The surface this antibody Fv covered was a helix mixing small hydrophobic residues with arginines, plus the strands and loops beside it, on a DUF4160 domain-containing protein from the Terrabacteria group. All structures and binding effects here were computed, not measured.

Target sequence: MPVIDRFGPYRFFFYANENIGSGEPPHVHVTSADGWAVFWLDPVRLRHSEGYTAAEVARIRRIVVVRRTELRRRWDEFFHRPPSQ

Starting Fv: VH: EVQLVESGGALVQPGRSLRLSCAASGFTFDDDDMHWVRQAPGKGLEWVSGIIPSGGIKGYADSVKGRFTISRDNAKNSLYLQVNSLRAEDTALYYCVKSELKLNTRTDSFKISDYWGQGTLVTVSS VL: DIVMTQFPLSLPVTPGEPASISCRSSQSLLLINGINDLDWYLQKPGQSPQLLIYLASYRASGVPDRFSGSGSGTDFTLKISRVEAEDVGVYYCMQIDKYVTFGQGTRLEIK

Modelled complex:
């Protein structure tokens, strides 16, 4: 699993095999010592989380929103898709 | 516009229970986190509990864990707080709070807005 | 648990003068380079709290530009360039991690 970004206690990554087979919309996995979360990127919305409290999910959501443009660029690059308009 | 109206506050004896409700109107997206924040008379703000949009993930302040239960019913645009085993230190005005995060994907800009109700008063007295 | 400490707790100000309120967290609030997860609220007399500043430095909608937020890591400041009568109230800083934590509040009053 390639890590596409690190920020504070969090690691951000994509699952290549999942997305090749599924054709799912852009999303990012986030992990730390305390848990795991998956966010959609269009719009930013929680898909799944384990281990995090509601407050920590809200914190991670703020990070994903701030980083969204870069995460979308990396998604398109990683999966060889044209940049979205 | 979103409006939040709390209800269910009352004067009760220690050890009793109440169910606080918050009705949202002027519905927007239901993707926002909801919270309960309380304020004891003449004191500062204290976060009590939070819940994600789906209702599946919750959080509680240590002072209320095991006694309070947050829940939401998105079909009714309502937030709830079951407050059990009430103590004198639970006396406060209880606010319902909705935090909204909007993203404009055309400009890649974002804004955070809050909506607060007027509060419902819980008084715990013998 | 993160502790949020505000200074001063009481701030009498002459109208038209600047005001400055400090908030210190027991742990870093840095989310990303240049972005800190600290919000400022104002509770005017008899009203519910309202958001003033989010992410340390972004003004919420409708907040006058005489309000500004700054700081990074553990030390944050809310400034009012020229205090007006309508600015009276209690100011709170707030952070989000596993819990949501408010500072004790700073009561701003006109001398």
């Amino acid at each position: 699993m390639p890590v596409i970004d690190r920020f504070g206690p969090y690691r951000f990554f994509f699952y290549a095999n999942e997305n090749i087979g599924s054709g799912e919309p852009p999303h990012v996995h986030v992990t730390s010592a305390d848990g795991w979360a998956v966010f959609w990127l269009d719009p930013v919305r929680l898909r799944h989380s384990e281990g995090y409290t509601a407050a920590e999910v809200a914190r991670i959501r703020r990070i994903v929103v701030v980083r969204r443009t870069e995460l979308r660029r990396r998604w398109d690059e990683f999966f060889h898709r044209p940049p979205s308009q | 516009e979103v409006q939040l109206v709390e209800s269910g506050g009352a004067l009760v004896q220690p050890g009793r229970s109440l169910r606080l409700s918050c009705a949202a109107s002027g519905f927007t997206f239901d993707d926002d986190d909801m919270h309960w924040v309380r304020q004891a008379p003449g004191k500062g703000l204290e976060w009590v509990s939070g819940i994600i949009p789906s209702g599946g993930i919750k959080g509680y302040a240590d002072s209320v864990k095991g006694r309070f239960t947050i829940s939401r019913d998105n079909a009714k645009n309502s937030l709830y707080l079951q407050v059990n085993s009430l103590r004198a230190e639970d006396t406060a005005l209880y606010y319902c709070v909705k935090s909204e995060l909007k993203l404009n994907t055309r400009t890649d800009s974002f804004k955070i807005s809050d909506y607060w109700g007027q509060g419902t008063l819980v008084t715990v007295s013998s | 648990d993160i502790v949020m400490t505000q200074f001063p707790l009481s701030l009498p100000v002459t109208p038209g003068e600047p005001a400055s309120i400090s908030c210190r967290s027991s742990q870093s609030l840095l989310l990303i380079n240049g972005i800190n997860d600290l919000d400022w609220y104002l509770q005017k007399p008899g009203q519910s709290p309202q958001l003033l500043i989010y992410l340390a430095s972004y003004r919420a909608s409708g907040v006058p530009d005489r309000f500004s937020g700054s700081g990074s890591g553990t030390d944050f400041t809310l400034k009012i360039s020229r205090v007006e009568a309508e600015d009276v109230g209690v100011y709170y800083c707030m952070q989000i991690d596993k819990y949501v934590t408010f500072g004790q509040g700073t009561r701003l009053e006109i001398k």

H: and L: mark the binder's heavy and light chains, and target residues have no prefix. Numbering is sequential along each chain. Every step was made on the template, meaning the best design so far.

Step 1 combined H:I112E with L:L55W. H:I112 in CDR-H3 had rested against R62, while L:L55 in CDR-L2 only grazed R62 and V66. Predicted binding afterwards was sharply reduced. The variant could not be placed reliably, but a glutamate may have been unwelcome where L:D37 and L:D39 already paired with R62.

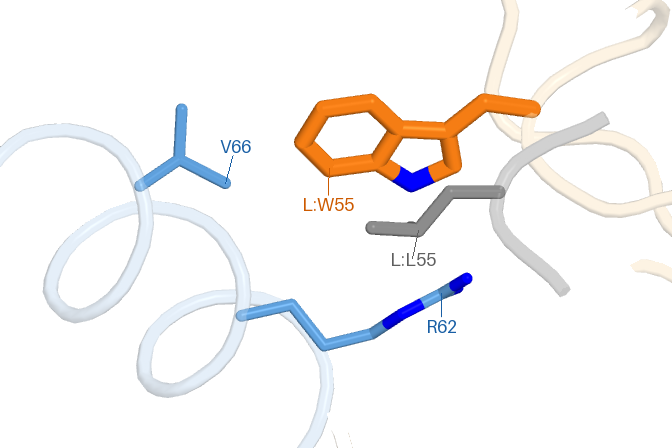
L:L55W near R62 and V66, with the old side chain gray, the new one orange and target residues blue. Each close-up shows one of several predicted models, with close polar atoms joined by dashes; only those that persist from model to model count as bonds in the text.

Step 2 paired H:D31G with L:K98M. H:D31 in CDR-H1 had formed a salt bridge with R45, and L:K98 in CDR-L3 a backbone hydrogen bond to T53. The pair was predicted to weaken binding greatly, and gave no trustworthy structure. Since methionine could make the same backbone bond, the missing aspartate seemed the likelier cause.

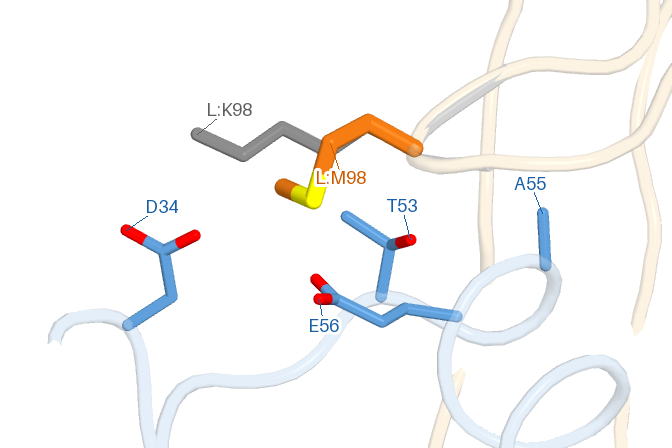
L:K98M with target residues D34, T53, A55 and E56.

Step 3 tried H:D31A and H:G59R, replacing the partner of R45 and a CDR-H2 glycine that brushed A54. This variant showed a large loss in computed affinity. Its binding mode was uncertain, but either the lost charge pair or crowding by arginine could have contributed.

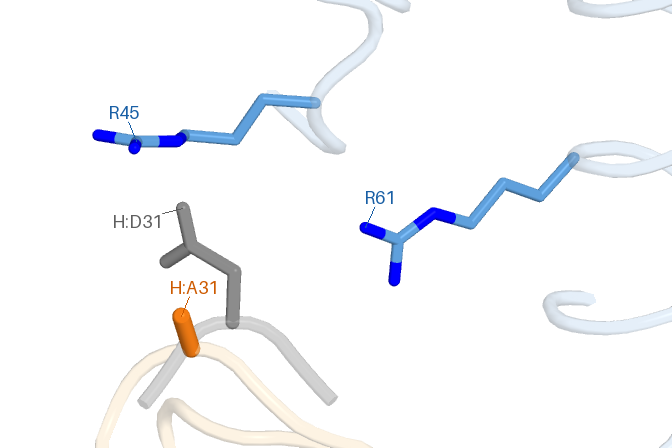
H:D31A beside target R45 and R61.

Step 4 made H:K58Q and L:L55N. The lysine had lightly touched T53 and A54, and the leucine R62 and V66. Modelled binding fell steeply. No dependable pose emerged, and such faint original contacts did not explain the drop.

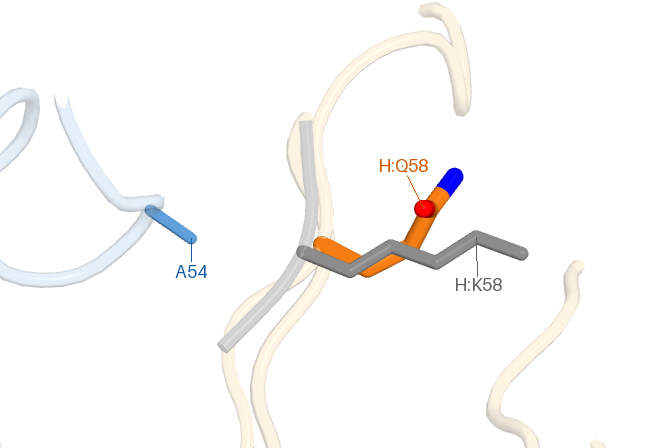
H:K58Q next to target A54.

Step 5 brought H:D31I together with L:Y99N, changing the aspartate at R45 and a CDR-L3 tyrosine that skimmed A55. These substitutions weakened predicted binding severely. The asparagine still skimmed A55, but the isoleucine found no lasting contact, which pointed to the lost salt bridge without isolating it.

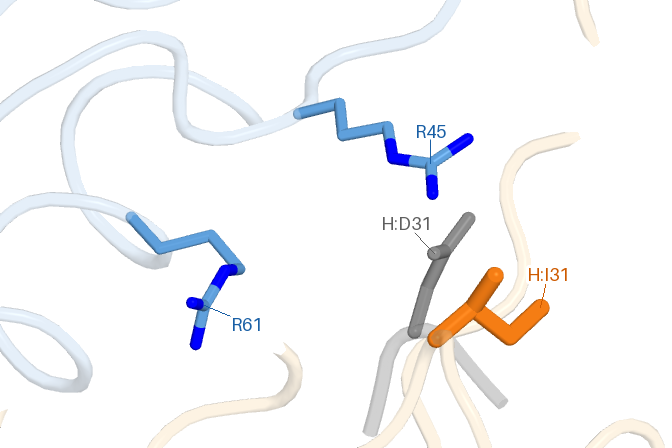
H:D31I with target R45 and R61.

Step 6 introduced H:I51T and L:D97T. H:I51 had just reached A54, and L:D97 had shared a main-chain hydrogen bond with E56. The result was a large predicted loss in affinity, with no reliable complex. Threonine could keep that bond, so the contacts offered no clear reason.

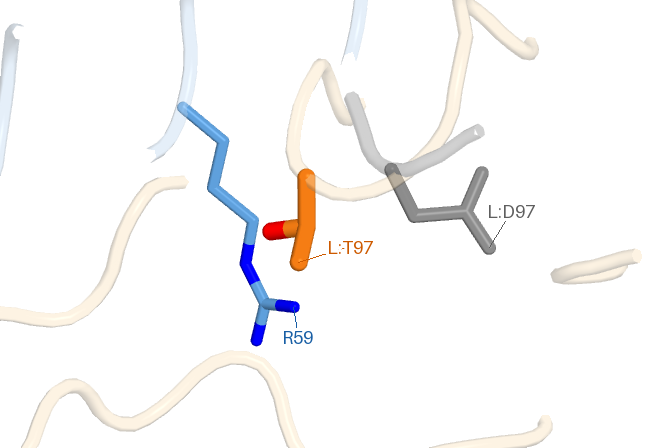
L:D97T near target R59.

Step 7 combined H:G55L with H:D108G. The CDR-H2 glycine had made no consistent contact, whereas H:D108 in CDR-H3 had a salt bridge with R68 and a hydrogen bond to T69. Predicted binding was greatly improved, and both substitutions entered the template.

H:L55 now lay against L46 and H48 on the strand, while H:G108 only grazed T69. H:D31 gained packing against L46 and R61 and a hydrogen bond to the L46 backbone, though H:I57 lost its packing with A54. The added grip on the strand plausibly outweighed the lost polar contacts, but neither substitution was tested alone.

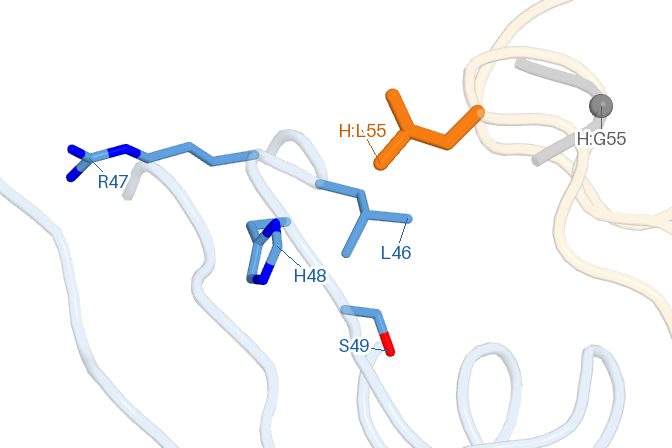
H:G55L alongside target L46, R47, H48 and S49.

Step 8 tested H:I57H with L:D37S. The isoleucine had sat against T53 and V57, and the CDR-L1 aspartate had both packed and formed a salt bridge with R62. Together they were predicted to weaken binding heavily. No pose was convincing, but losing a charge partner and making a hydrophobic contact more polar could each have hurt.

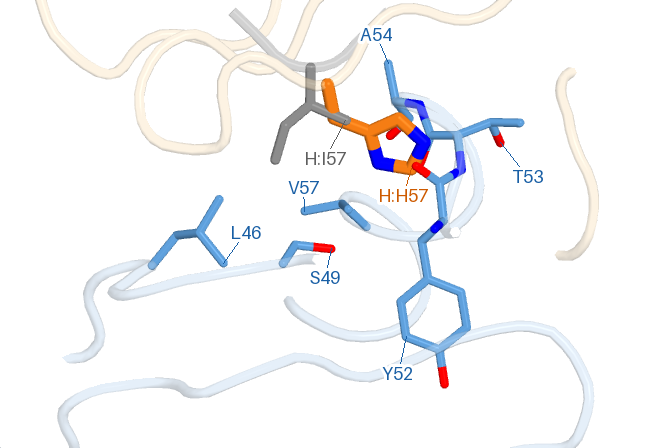
H:I57H among target S49, T53, A54 and V57.

Step 9 made H:D31S and H:G108V. The aspartate had leaned on R45, L46 and R61 and bonded to the L46 backbone, while the glycine hardly met T69. The variant suffered a large loss in computed affinity. Serine kept only the L46 packing and valine added nothing at T69, suggesting that serine was too short, or lacked the charge, to replace aspartate.

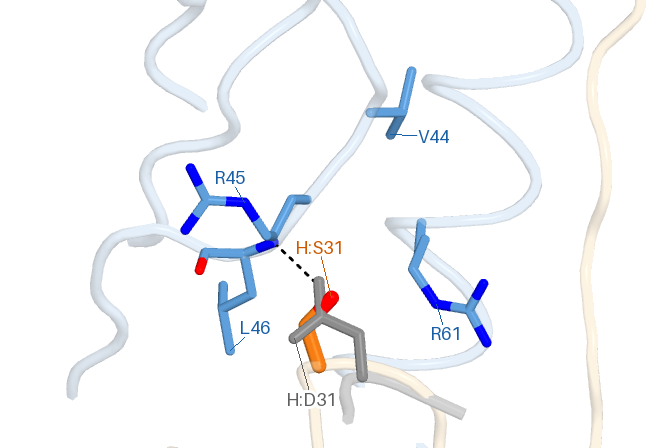
H:D31S with target V44, R45, L46 and R61.

Step 10 paired H:D33N with H:L55I. H:D33 had contacted A58, and H:L55 had covered L46 and H48. Modelled binding was much reduced, and the docking became uncertain. Isoleucine branches closer to the backbone and may have fitted the strand poorly, although the asparagine could also have been responsible.

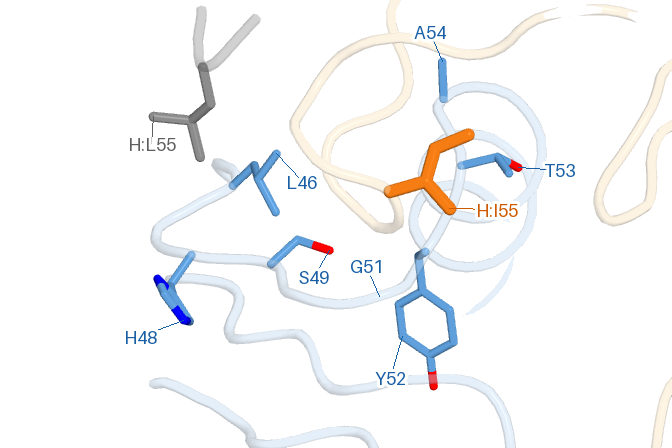
H:L55I near target L46, H48 and S49.

Step 11 tried H:L55W and L:D97L, altering the leucine on L46 and H48 and the residue whose backbone bonded to E56. The pair strongly weakened predicted binding. With no credible structure, it was only a guess that tryptophan was too bulky for the strand site.

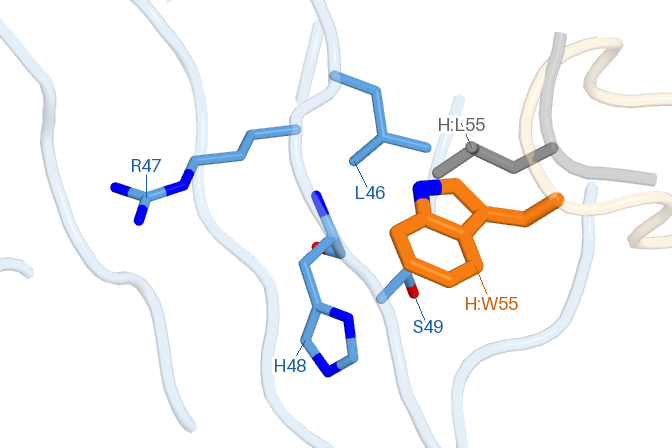
H:L55W beside target L46, R47, H48 and S49.

Step 12 introduced H:S54F and L:Y99H, where the old residues had made glancing contact with L46 and A55, respectively. Computed affinity showed essentially no change, and the template was kept. The phenylalanine merely brushed R45 and the histidine A55, so both apparently stayed peripheral.

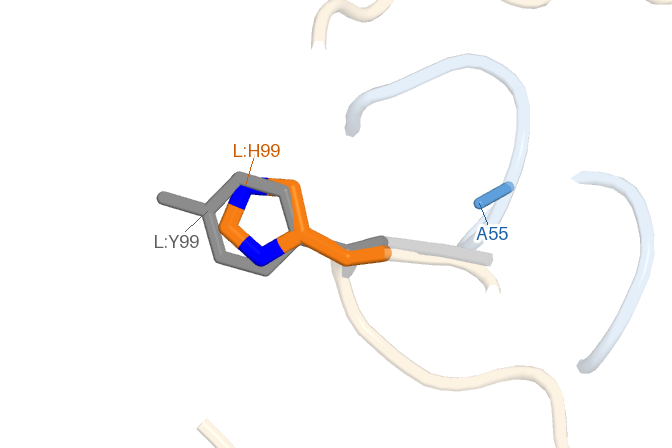
L:Y99H next to target A55.

Step 13 combined L:D37E with L:V100W. The aspartate had paired with R62, and the valine had scarcely reached A55. Predicted binding dropped sharply, leaving no well-defined pose. Glutamate kept the charge, so its extra length or the bulk of tryptophan may have disturbed the fit.

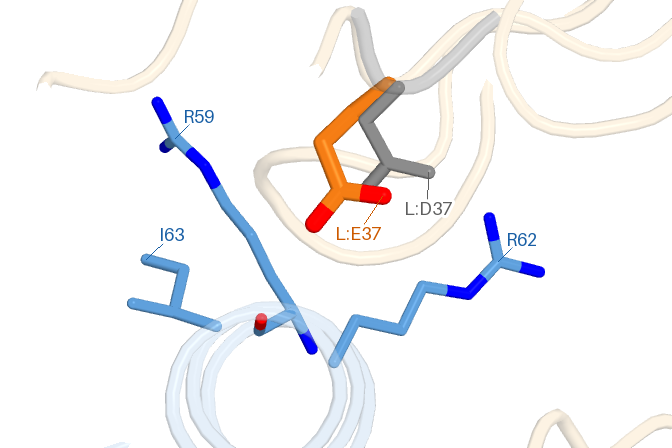
L:D37E with target R59, R62 and I63.

Step 14 made H:D33F and L:I96M. The CDR-H1 aspartate had rested on A58, and the CDR-L3 isoleucine on A55. These substitutions were predicted to strengthen binding, and both joined the template.

H:F33 spread over A54, A55 and A58, and L:M96 reached A58 and R62, while H:I57 gave up its packing with T53. Alanines leave a low, nonpolar patch on a helix, which probably suited an aromatic ring and a flexible methionine better than a carboxylate. How the two shared the gain was unknown.

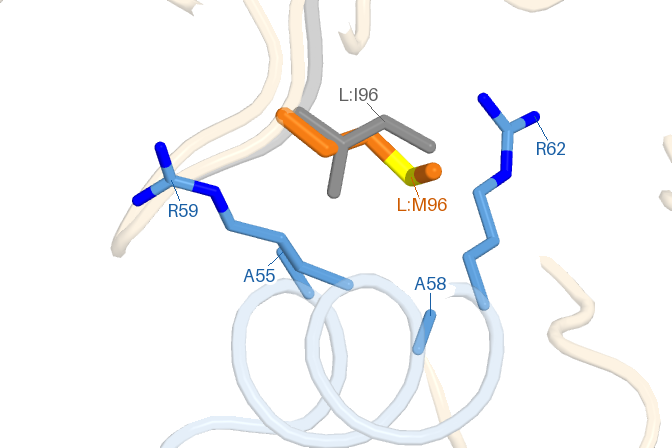
L:I96M among target A55, A58, R59 and R62.

Step 15 paired H:F110Y with L:D37F. H:F110 in CDR-H3 had lain across V65 and V66, and L:D37 had held its salt bridge to R62. The variant showed a large predicted loss in affinity and could not be positioned with confidence. Phenylalanine could not supply that salt bridge, and the tyrosine hydroxyl may have been costly beside the valines.

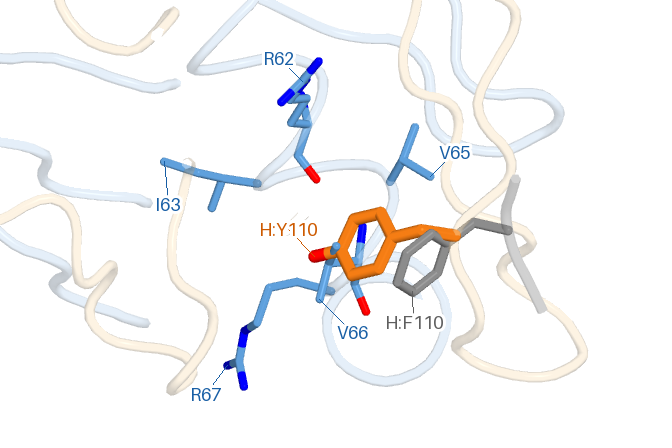
H:F110Y near target R62, V65 and V66.

The best design overall was the step 14 template, carrying H:D33F, H:G55L, H:D108G and L:I96M. It was predicted to bind far better than the starting Fv, with a confidently modelled interface.

Final Fv: VH: EVQLVESGGALVQPGRSLRLSCAASGFTFDDDFMHWVRQAPGKGLEWVSGIIPSLGIKGYADSVKGRFTISRDNAKNSLYLQVNSLRAEDTALYYCVKSELKLNTRTGSFKISDYWGQGTLVTVSS VL: DIVMTQFPLSLPVTPGEPASISCRSSQSLLLINGINDLDWYLQKPGQSPQLLIYLASYRASGVPDRFSGSGSGTDFTLKISRVEAEDVGVYYCMQMDKYVTFGQGTRLEIK

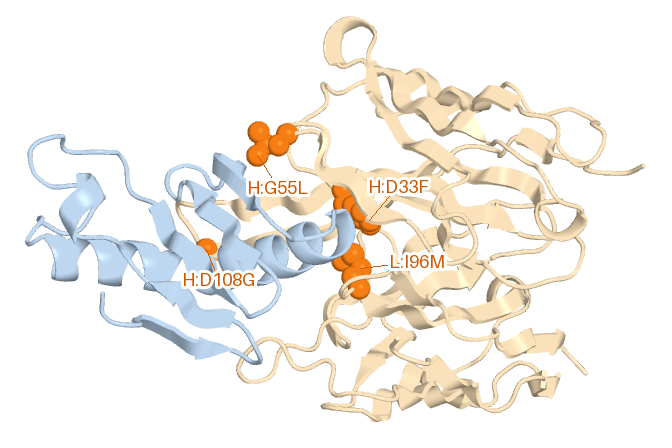
The whole final complex, with the target pale blue, the binder pale orange and side chains that differ from the start as orange spheres.

For this target, the predictions favored nonpolar cover with acidic residues placed at the arginines. That meant leucine at H:55 on L46 and H48, and phenylalanine at H:33 with methionine at L:96 around the alanine patch. Further along the helix, H:L101, H:L103, H:F110 and L:I32 covered V65 and V66. R62 was held by the aspartates L:D37 and L:D39 and flanked by H:I112 and L:L55, while H:D32 paired with R61 and H:D31 bonded to the L46 backbone. The salt bridge to R68 was dispensable, at least alongside H:G55L.

The predictions disfavored variants that replaced H:D31 or L:D37, reshaped H:L55, or put more polar side chains at H:I57, H:F110 or H:I112. Because every substitution came with a partner, those warnings were best supported at H:31 and L:37, where several different replacements all accompanied large predicted losses.